# Fitting a minibinder to a LUD domain-containing protein

This site on a LUD domain-containing protein from Bacteroidales poses a mixed chemical problem. An exposed strand offers backbone hydrogen bonds, while nearby helices present aromatic, aliphatic and positively charged side chains. A binder has to cover the oily surfaces without burying polar groups that lack partners.

Target sequence: MSSKDEILTAIRQNTVQRYEYPDWEIKATVYPDKISRFCEISQFVGGKAVVLQEAEDINDIIRSHFPEARKIASQMEEITCATIRPDTLAEAQELDGTDVAVVEGAFGVAENGAVWIPQNVKHKALYFIAEALVIVLDRHSLVHNMQEAYELLAGQTYPFGTFISGPSKTADIEQALVMGAHGACTCLVILK

Starting minibinder, 88 residues: MSLLEKGALLVYSNLQSILSKHGIFQFSMIHEIEREPDRIKEKYAIQDKEGNRYNIYADIEEGNIGVLFTDEDDEPIAEYTLKDLLNQ

Computed backbone of the complex, before any changes:
Amino acid sequence: MSSKDEILTAIRQNTVQRYEYPDWEIKATVYPDKISRFCEISQFVGGKAVVLQEAEDINDIIRSHFPEARKIASQMEEITCATIRPDTLAEAQELDGTDVAVVEGAFGVAENGAVWIPQNVKHKALYFIAEALVIVLDRHSLVHNMQEAYELLAGQTYPFGTFISGPSKTADIEQALVMGAHGACTCLVILK
Amino acid sequence: MSLLEKGALLVYSNLQSILSKHGIFQFSMIHEIEREPDRIKEKYAIQDKEGNRYNIYADIEEGNIGVLFTDEDDEPIAEYTLKDLLNQ
Repeated sequence: MSSKDEILTAIRQNTVQRYEYPDWEIKATVYPDKISRFCEISQFVGGKAVVLQEAEDINDIIRSHFPEARKIASQMEEITCATIRPDTLAEAQELDGTDVAVVEGAFGVAENGAVWIPQNVKHKALYFIAEALVIVLDRHSLVHNMQEAYELLAGQTYPFGTFISGPSKTADIEQALVMGAHGACTCLVILK
Repeated sequence: MSLLEKGALLVYSNLQSILSKHGIFQFSMIHEIEREPDRIKEKYAIQDKEGNRYNIYADIEEGNIGVLFTDEDDEPIAEYTLKDLLNQ
């Protein structure tokens, strides 16, 4: 049990009375244009979101945003600019030096710019180790707020998963290999 | 929503209050969720606009929550009980 786990356990064990669920009202903000809000807040948190236009090829968008990238990792079949299929790697450490990781998001949240990514690759380090993370997301998947997001999650079996909102650089592969590592230096969401 | 998800949402609704007390108003996050039948464990990895990093850990049961706010090296900054979260 880690030091933080011991502290959390002590906090909960020192509660004299267990509370029933509070009589509280969470402000559930809704947006008239979820796509515009998502793009706006993505920039605010230090990331970027773009909407894929009808004539655009997603691989061209990736190449134009990352013209110097040499090592591009993706399990997504439609990402033909990928140089590596990361599930073919035996060890997560082999992802070291990845310039761009391209991953699929399940849904996004307009309120805070977060994208839910259940673990959909062999090595979860993929989400955190690259210099840039590209998240491909259906524009129709956007929900307004985190209340709606938790409602979607409540209907699922209990996997590990991650909400990612904006960049969060990590300097070192060992941090990326543990749960709770900070993520990529650059974060781009492509709304398809 | 189950009582566990409602507890997790209460933690989320307090994030801005917790972070703003430490001068953090604009931030990116990685929010990891690990769910067991009777428990949700969460980590928020926070980076502010200046590149400073923090962690917020939540351990959620029905009717009870512990929250721990730390620096990048997991040194404690603040602790919150369910009572604290209900009063913010």

All structures and binding outcomes here are computed predictions, and none comes from an experiment.

At the start, the binder's first strand pairs with the target strand running from Gly161 to Ser165. Its first helix lies against target Tyr150, and its later strands cover the target's N-terminal helix. Each variant is built on, and compared with, the best design so far, called the reference.

## The first helix and the sheet beside it

Ala8Met and Ala45Asp replace one binder alanine that touches target Tyr150 and another with no steady contact. The variant scores above the starting design and becomes the reference. Met8 stays against the tyrosine, Asp45 only grazes the target, and binder Tyr44 replaces binder Glu42 as a hydrogen-bond partner of target Tyr150. Binder Arg53 also gains a hydrogen bond to target His182. The benefit may lie in these adjustments, and neither change can be credited alone.

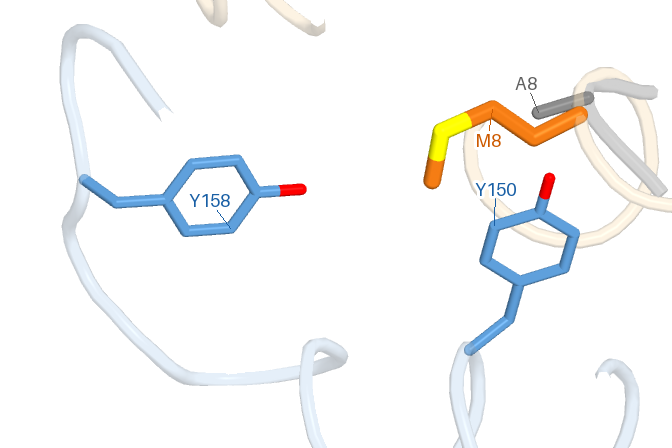
Ala8Met near target Tyr150 and Tyr158, with the old side chain gray, the new one orange and target residues blue. Here and below, any dashes link polar atoms that lie close in one sampled model; a bond that most other predictions lack is treated as absent in the text.

Glu5Lys, Glu34Val, Gly66Ala and Leu82Lys come together. In the reference, binder Glu5 touches target Ala154, binder Leu82 rests on target Tyr19 and Tyr21, and the other two make only glancing contact. The set is predicted to be severely damaging. Lys5 forms a salt bridge with target Glu151, but binder Met1 loses its contacts, and Lys82 leaves target Tyr19 for a hydrogen bond to the target's Glu20 backbone. Exposed polar contacts may be poor compensation for lost packing.

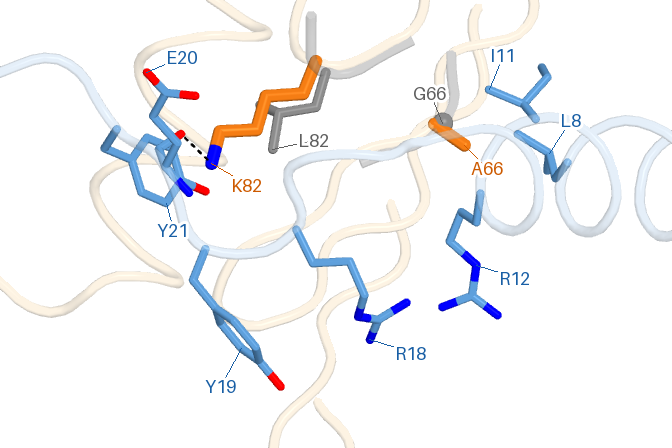
Leu82Lys and Gly66Ala, with target Leu8, Ile11, Tyr19, Glu20 and Tyr21.

Leu3Glu, Met8Ala, Gln26Glu and Arg35Lys alter binder residues that touch target Tyr21, Tyr150, Phe44 and Tyr158, respectively. The variant scores about level with the reference, which stays. Glu26 loses both the packing and the hydrogen bond with target Phe44, while Lys35 finds the backbone of target Ala154 and Gln156. Either the Phe44 contact is worth little or the gains offset it.

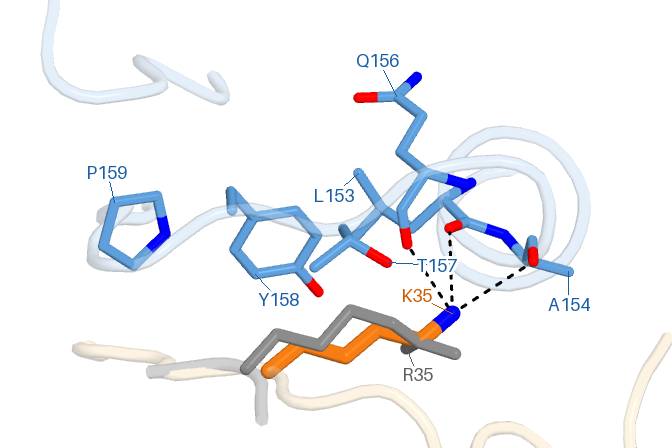
Arg35Lys beside target Ala154, Gln156, Tyr158 and Pro159.

Leu3Glu and Met8Ala are then tried by themselves, at the contacts with target Tyr21 and Tyr150. They are predicted to be tolerated, with no gain, and are not kept. Binder Tyr44 loses its hydrogen bond to target Tyr150, but Ala8 still reaches that ring, now joined by binder Glu5 and Ile33. Neighbours seem able to make up for the missing methionine.

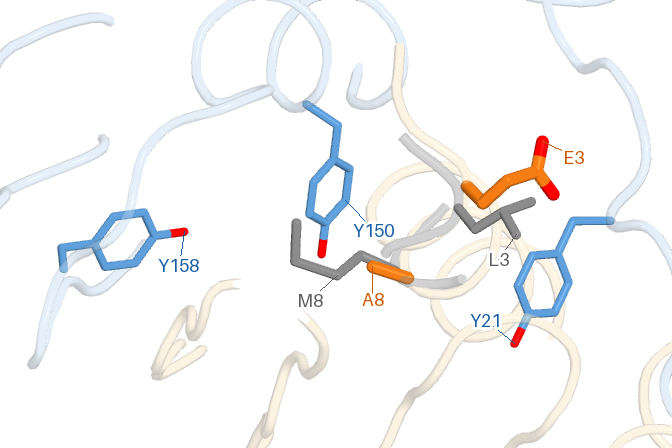
Met8Ala and Leu3Glu, with target Tyr21, Tyr150 and Tyr158.

## Where the helix meets the paired strand

Tyr12Asn removes a binder ring that lies against target Glu111 and Met146 and hydrogen-bonds to target Asn112. Alongside it, Ser28Asn enlarges a serine that nestles against target Val45, Gly166 and Pro167. The pair scores far below the reference. Asn12 no longer reaches target Asn112, and Asn28 makes hydrogen bonds to the target backbone but lacks the serine's packing. Lost reach and a poorer fit could both contribute.

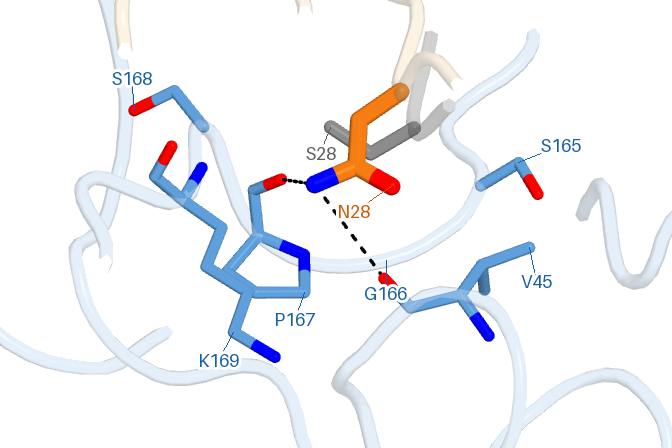
Ser28Asn beside target Val45, Gly166 and Pro167.

Met8Trp and Met29Ser change the binder methionine on target Tyr150 and the one whose backbone pairs with target Ser165. Together they are expected to hurt. The backbone pairing survives and Trp8 also reaches target Leu153, but binder Met1 and Glu5 lose contacts with that target helix. The bulky indole may displace the start of the binder helix, or serine may support the strand less well than methionine.

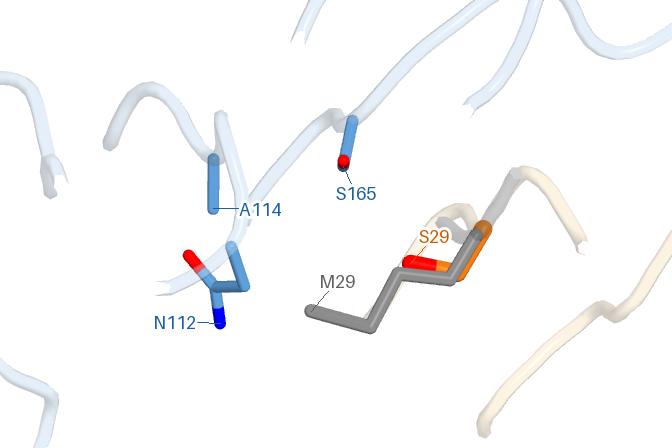
Met29Ser with target Asn112, Ala114 and Ser165.

## The outer strands and their polar partners

Glu61Asp shortens a binder side chain that forms salt bridges with target Arg12 and Arg18, and Val67Ala trims one that skims target Leu8 and Ile11. The combination is predicted to be advantageous and becomes the reference. Asp61 keeps the salt bridges, Ala67 remains peripheral, and binder Glu5 and Pro76 gain contact with target Tyr150 and Ile7, respectively. These small shifts do not clearly explain the gain.

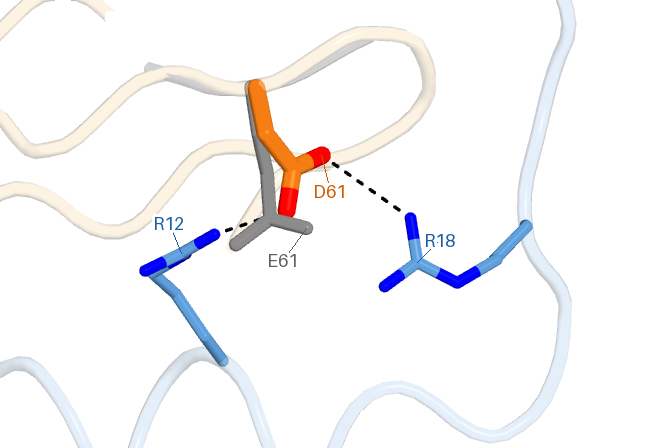
Glu61Asp with target Arg12 and Arg18.

Gly7Ala and Asp45Ala affect a binder glycine just within reach of target Tyr21 and an aspartate now touching target Ala181. The prediction is essentially unchanged, so the reference stands. Ala7 adds no firm contact and Ala45 has none, which suggests that the carboxylate at binder position 45 is dispensable.

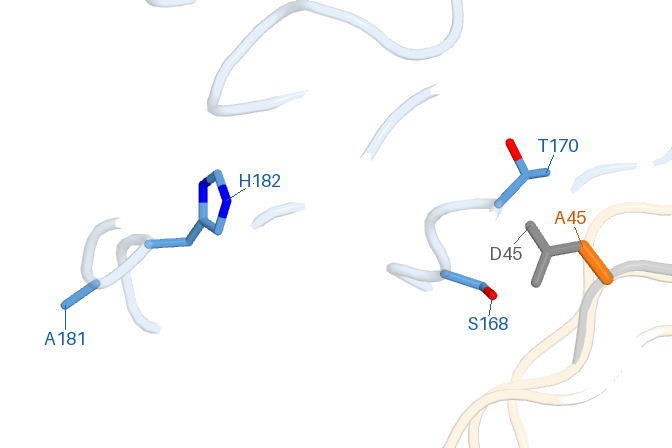
Asp45Ala near target Ser168, Ala181 and His182.

Gln26His, Arg53Lys, Asp59Asn and Leu68Tyr follow. Of the old binder residues, Gln26 hydrogen-bonds to target Phe44 and Arg53 to target Ser168 and His182, Asp59 pairs with target Arg12, and Leu68 covers target Lys4, Ile7 and Leu8. This variant scores below the reference. Asn59 cannot keep the salt bridge, Lys53 loses target His182, and Tyr68 reaches toward target Ile11 and Asn14. Lost charge pairing and added bulk are plausible costs, though neither is isolated.

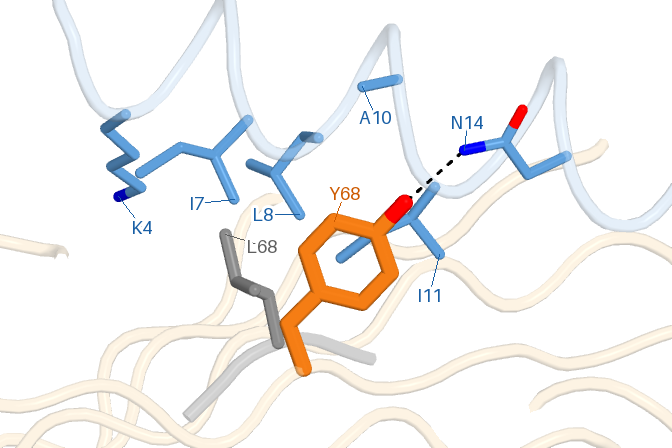
Leu68Tyr beside target Lys4, Ile7, Leu8, Ile11 and Asn14.

## Side chains along the paired strand

Ser28Tyr and Glu79Phe put aromatic rings in place of the binder serine at target Gly166 and Pro167 and a glutamate lying on target Ile7 and Ile11. They are predicted to destabilize the complex greatly. Tyr28 touches target Val45 but forfeits the serine's packing and its hydrogen bond to the Pro167 backbone, while Phe79 meets target Ile11 and Thr15. The serine's niche is probably too tight for a ring.

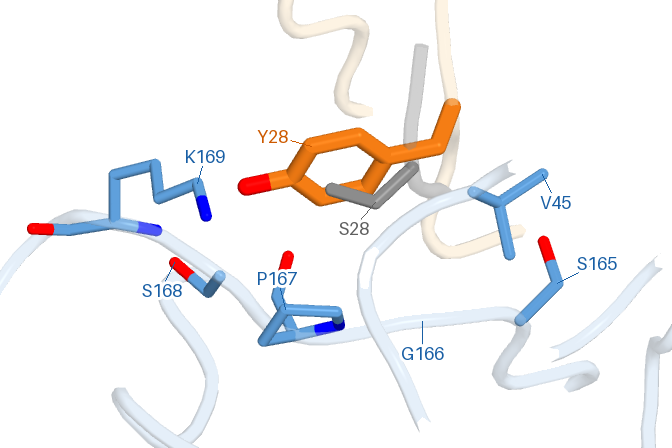
Ser28Tyr with target Val45, Gly166, Pro167 and Ser168.

Leu9His, Ser28Met, Glu32Leu and Ile33Thr change that serine along with three other binder residues. Leu9 contacts target Ile26, Gln147 and Tyr150, Glu32 lies on target Phe160, and Ile33 sits among target Trp116, Tyr158 and Phe163. The result scores far below the reference. Met28 loses the hydrogen bond to target Pro167, Thr33 loses target Phe163, and His9 loses target Gln147. A larger residue 28 is again suspect, as is added polarity on hydrophobic surfaces.

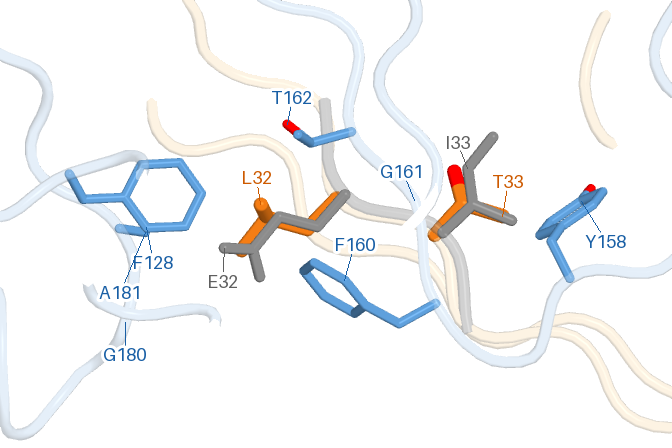
Ile33Thr and Glu32Leu, with target Phe128, Tyr158, Phe160 and Gly161.

## The rim and the target's N-terminal helix

Arg53Leu replaces the binder arginine that hydrogen-bonds to target Ser168 and His182, and Asp61Glu lengthens the partner of target Arg12 and Arg18. The pair is predicted to be tolerated, leaving the reference in place. Leu53 only brushes target Lys169, and Glu61 keeps the bridge to target Arg12 alone. The lost polar contacts may be worth little because water can satisfy the same groups.

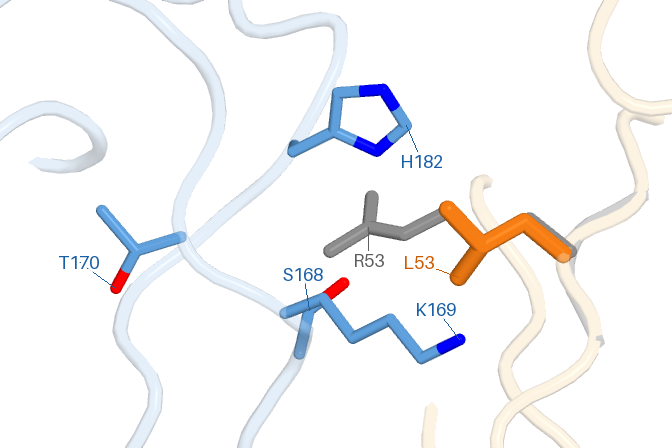
Arg53Leu near target Ser168, Lys169 and His182.

Asp45Ser, Glu62Pro, Gly66Ala and Leu68Ser are made together. Beforehand, binder Asp45 touches target Ala181, Glu62 skims target Arg18, Gly66 lies loosely over target Ile11, and Leu68 covers target Lys4, Ile7 and Leu8. The set is predicted to stabilize the complex and is carried forward as the reference. Ala66 now rests on target Ile11, while the other new residues have no steady contact. The methyl may improve the fit and proline may stiffen its loop, but Gly66Ala also appears in an earlier, much poorer variant and guarantees nothing.

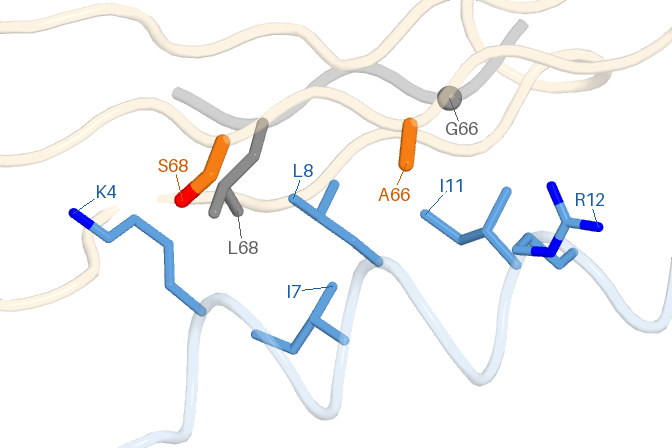
Leu68Ser and Gly66Ala, with target Lys4, Ile7, Leu8, Ile11 and Arg12.

Met1Leu, Glu5Met and Leu9Val change three binder residues around target Tyr150, while Asn64Tyr replaces one that grazes target Arg12 and Thr15. This variant is expected to hurt badly. Tyr64 gains hydrogen bonds to the backbone of target Ile11 and Arg12, but Leu1 leaves target Tyr150, Val9 trades target Trp24 for Ile26, and the paired strand sheds contacts. Gains at the rim apparently cannot repay disturbance at the centre.

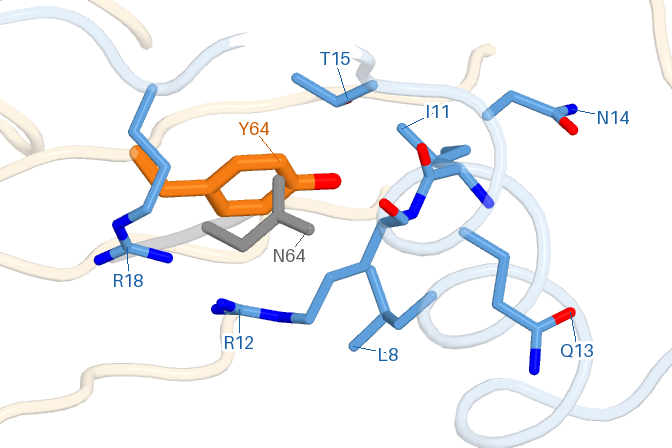
Asn64Tyr beside target Ile11, Arg12 and Thr15.

## The central strand and the Tyr150 surface

Leu9Tyr, Met29Tyr, His31Glu and Asn64Glu come next. Binder Leu9 touches target Trp24, Gln147 and Tyr150, binder Met29 and His31 pair with the backbone of target Ser165 and Phe163, and binder Asn64 is peripheral. The changes are predicted to be highly damaging. The binder shifts position, Tyr29 and Glu31 lose their backbone pairing, and Tyr9 loses target Trp24. Extra bulk and a charge beside aromatic rings probably keep the strands from meeting properly.

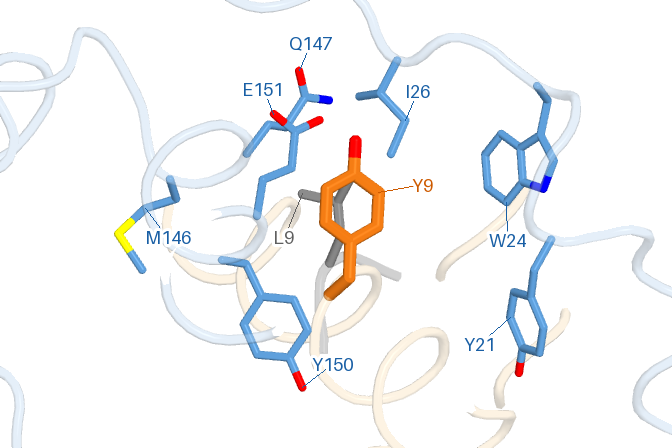
Leu9Tyr with target Trp24, Ile26, Gln147 and Tyr150.

Another variant combines Gln26Asp, Met29Thr, Ile30Leu and Pro76Leu. In the reference, binder Gln26 meets target Phe44, Met29 pairs with target Ser165, Ile30 touches target Phe128 and Ser168, and Pro76 has no steady contact. It scores far below the reference. Asp26 and Thr29 lose their contacts, Leu30 keeps only target Phe128, and binder Tyr12 loses its hydrogen bond to target Asn112. Altered side-chain branching may unseat this end of the strand.

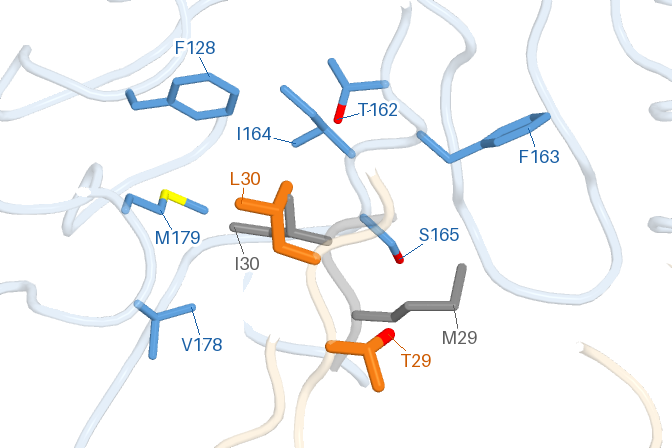
Ile30Leu and Met29Thr, with target Phe128, Phe163 and Ser165.

Met8Ala shortens the binder methionine on target Tyr150, this time with Lys43Tyr at a position lacking steady contact. The pair is predicted to destabilize the complex and is not kept. Tyr43 reaches target Ala181, but binder His31 and Tyr44 lose hydrogen bonds to target Thr162 and Tyr150, respectively. Since Met8Ala is tolerated in earlier variants, Tyr43 is the likelier cause, although the reference has changed in between.

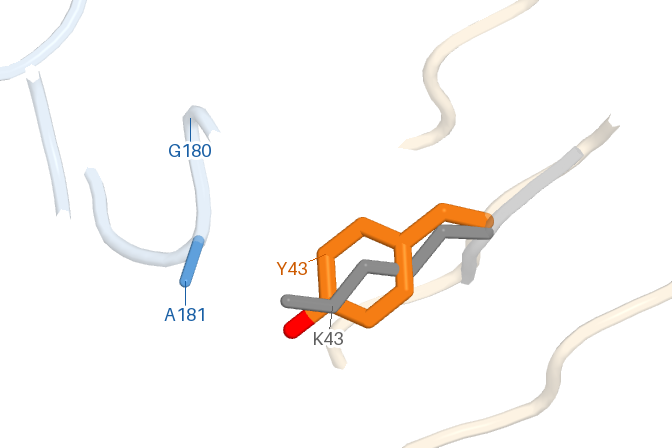
Lys43Tyr near target Gly180 and Ala181, with the old binder laid onto the new pose.

## The whole interface

The best design is the reference established by Asp45Ser, Glu62Pro, Gly66Ala and Leu68Ser, which also carries Ala8Met, Glu61Asp and Val67Ala. It scores far above the starting design, and its interface is predicted with confidence.

Final sequence: MSLLEKGMLLVYSNLQSILSKHGIFQFSMIHEIEREPDRIKEKYSIQDKEGNRYNIYADIDPGNIAASFTDEDDEPIAEYTLKDLLNQ

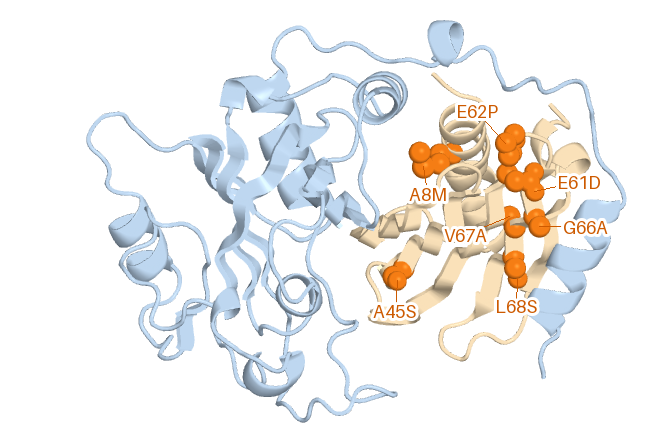
The final complex, with the target pale blue, the binder pale orange and side chains that differ from the start as orange spheres.

The predictions favor a binder whose residues 29 to 35 pair with the target backbone from Ser165 to Pro159. They favor keeping binder Met29, His31 against target Tyr150 and Phe163, and hydrophobic Ile30 and Ile33 against the target's aromatic rings. Binder position 28 appears to need a small hydrogen-bond donor for the backbone of target Pro167: every variant with something larger than serine scores far lower, though each carries other changes too.

On the binder helix, the favored arrangement has Met1 and Leu9 around target Tyr150, methionine or possibly alanine at position 8, and Tyr12 reaching target Asn112. Over the target's N-terminal helix, it has an acidic residue 61 for target Arg12 and small side chains at 66 to 68, with Leu82 on target Tyr19 nearby. Binder positions 3, 45 and 53 appear permissive.

The predictions argue against enlarging binder residue 28, putting polar groups in place of hydrophobic contacts, and adding large rings merely to touch more surface. They favor modest adjustments around an undisturbed strand pairing.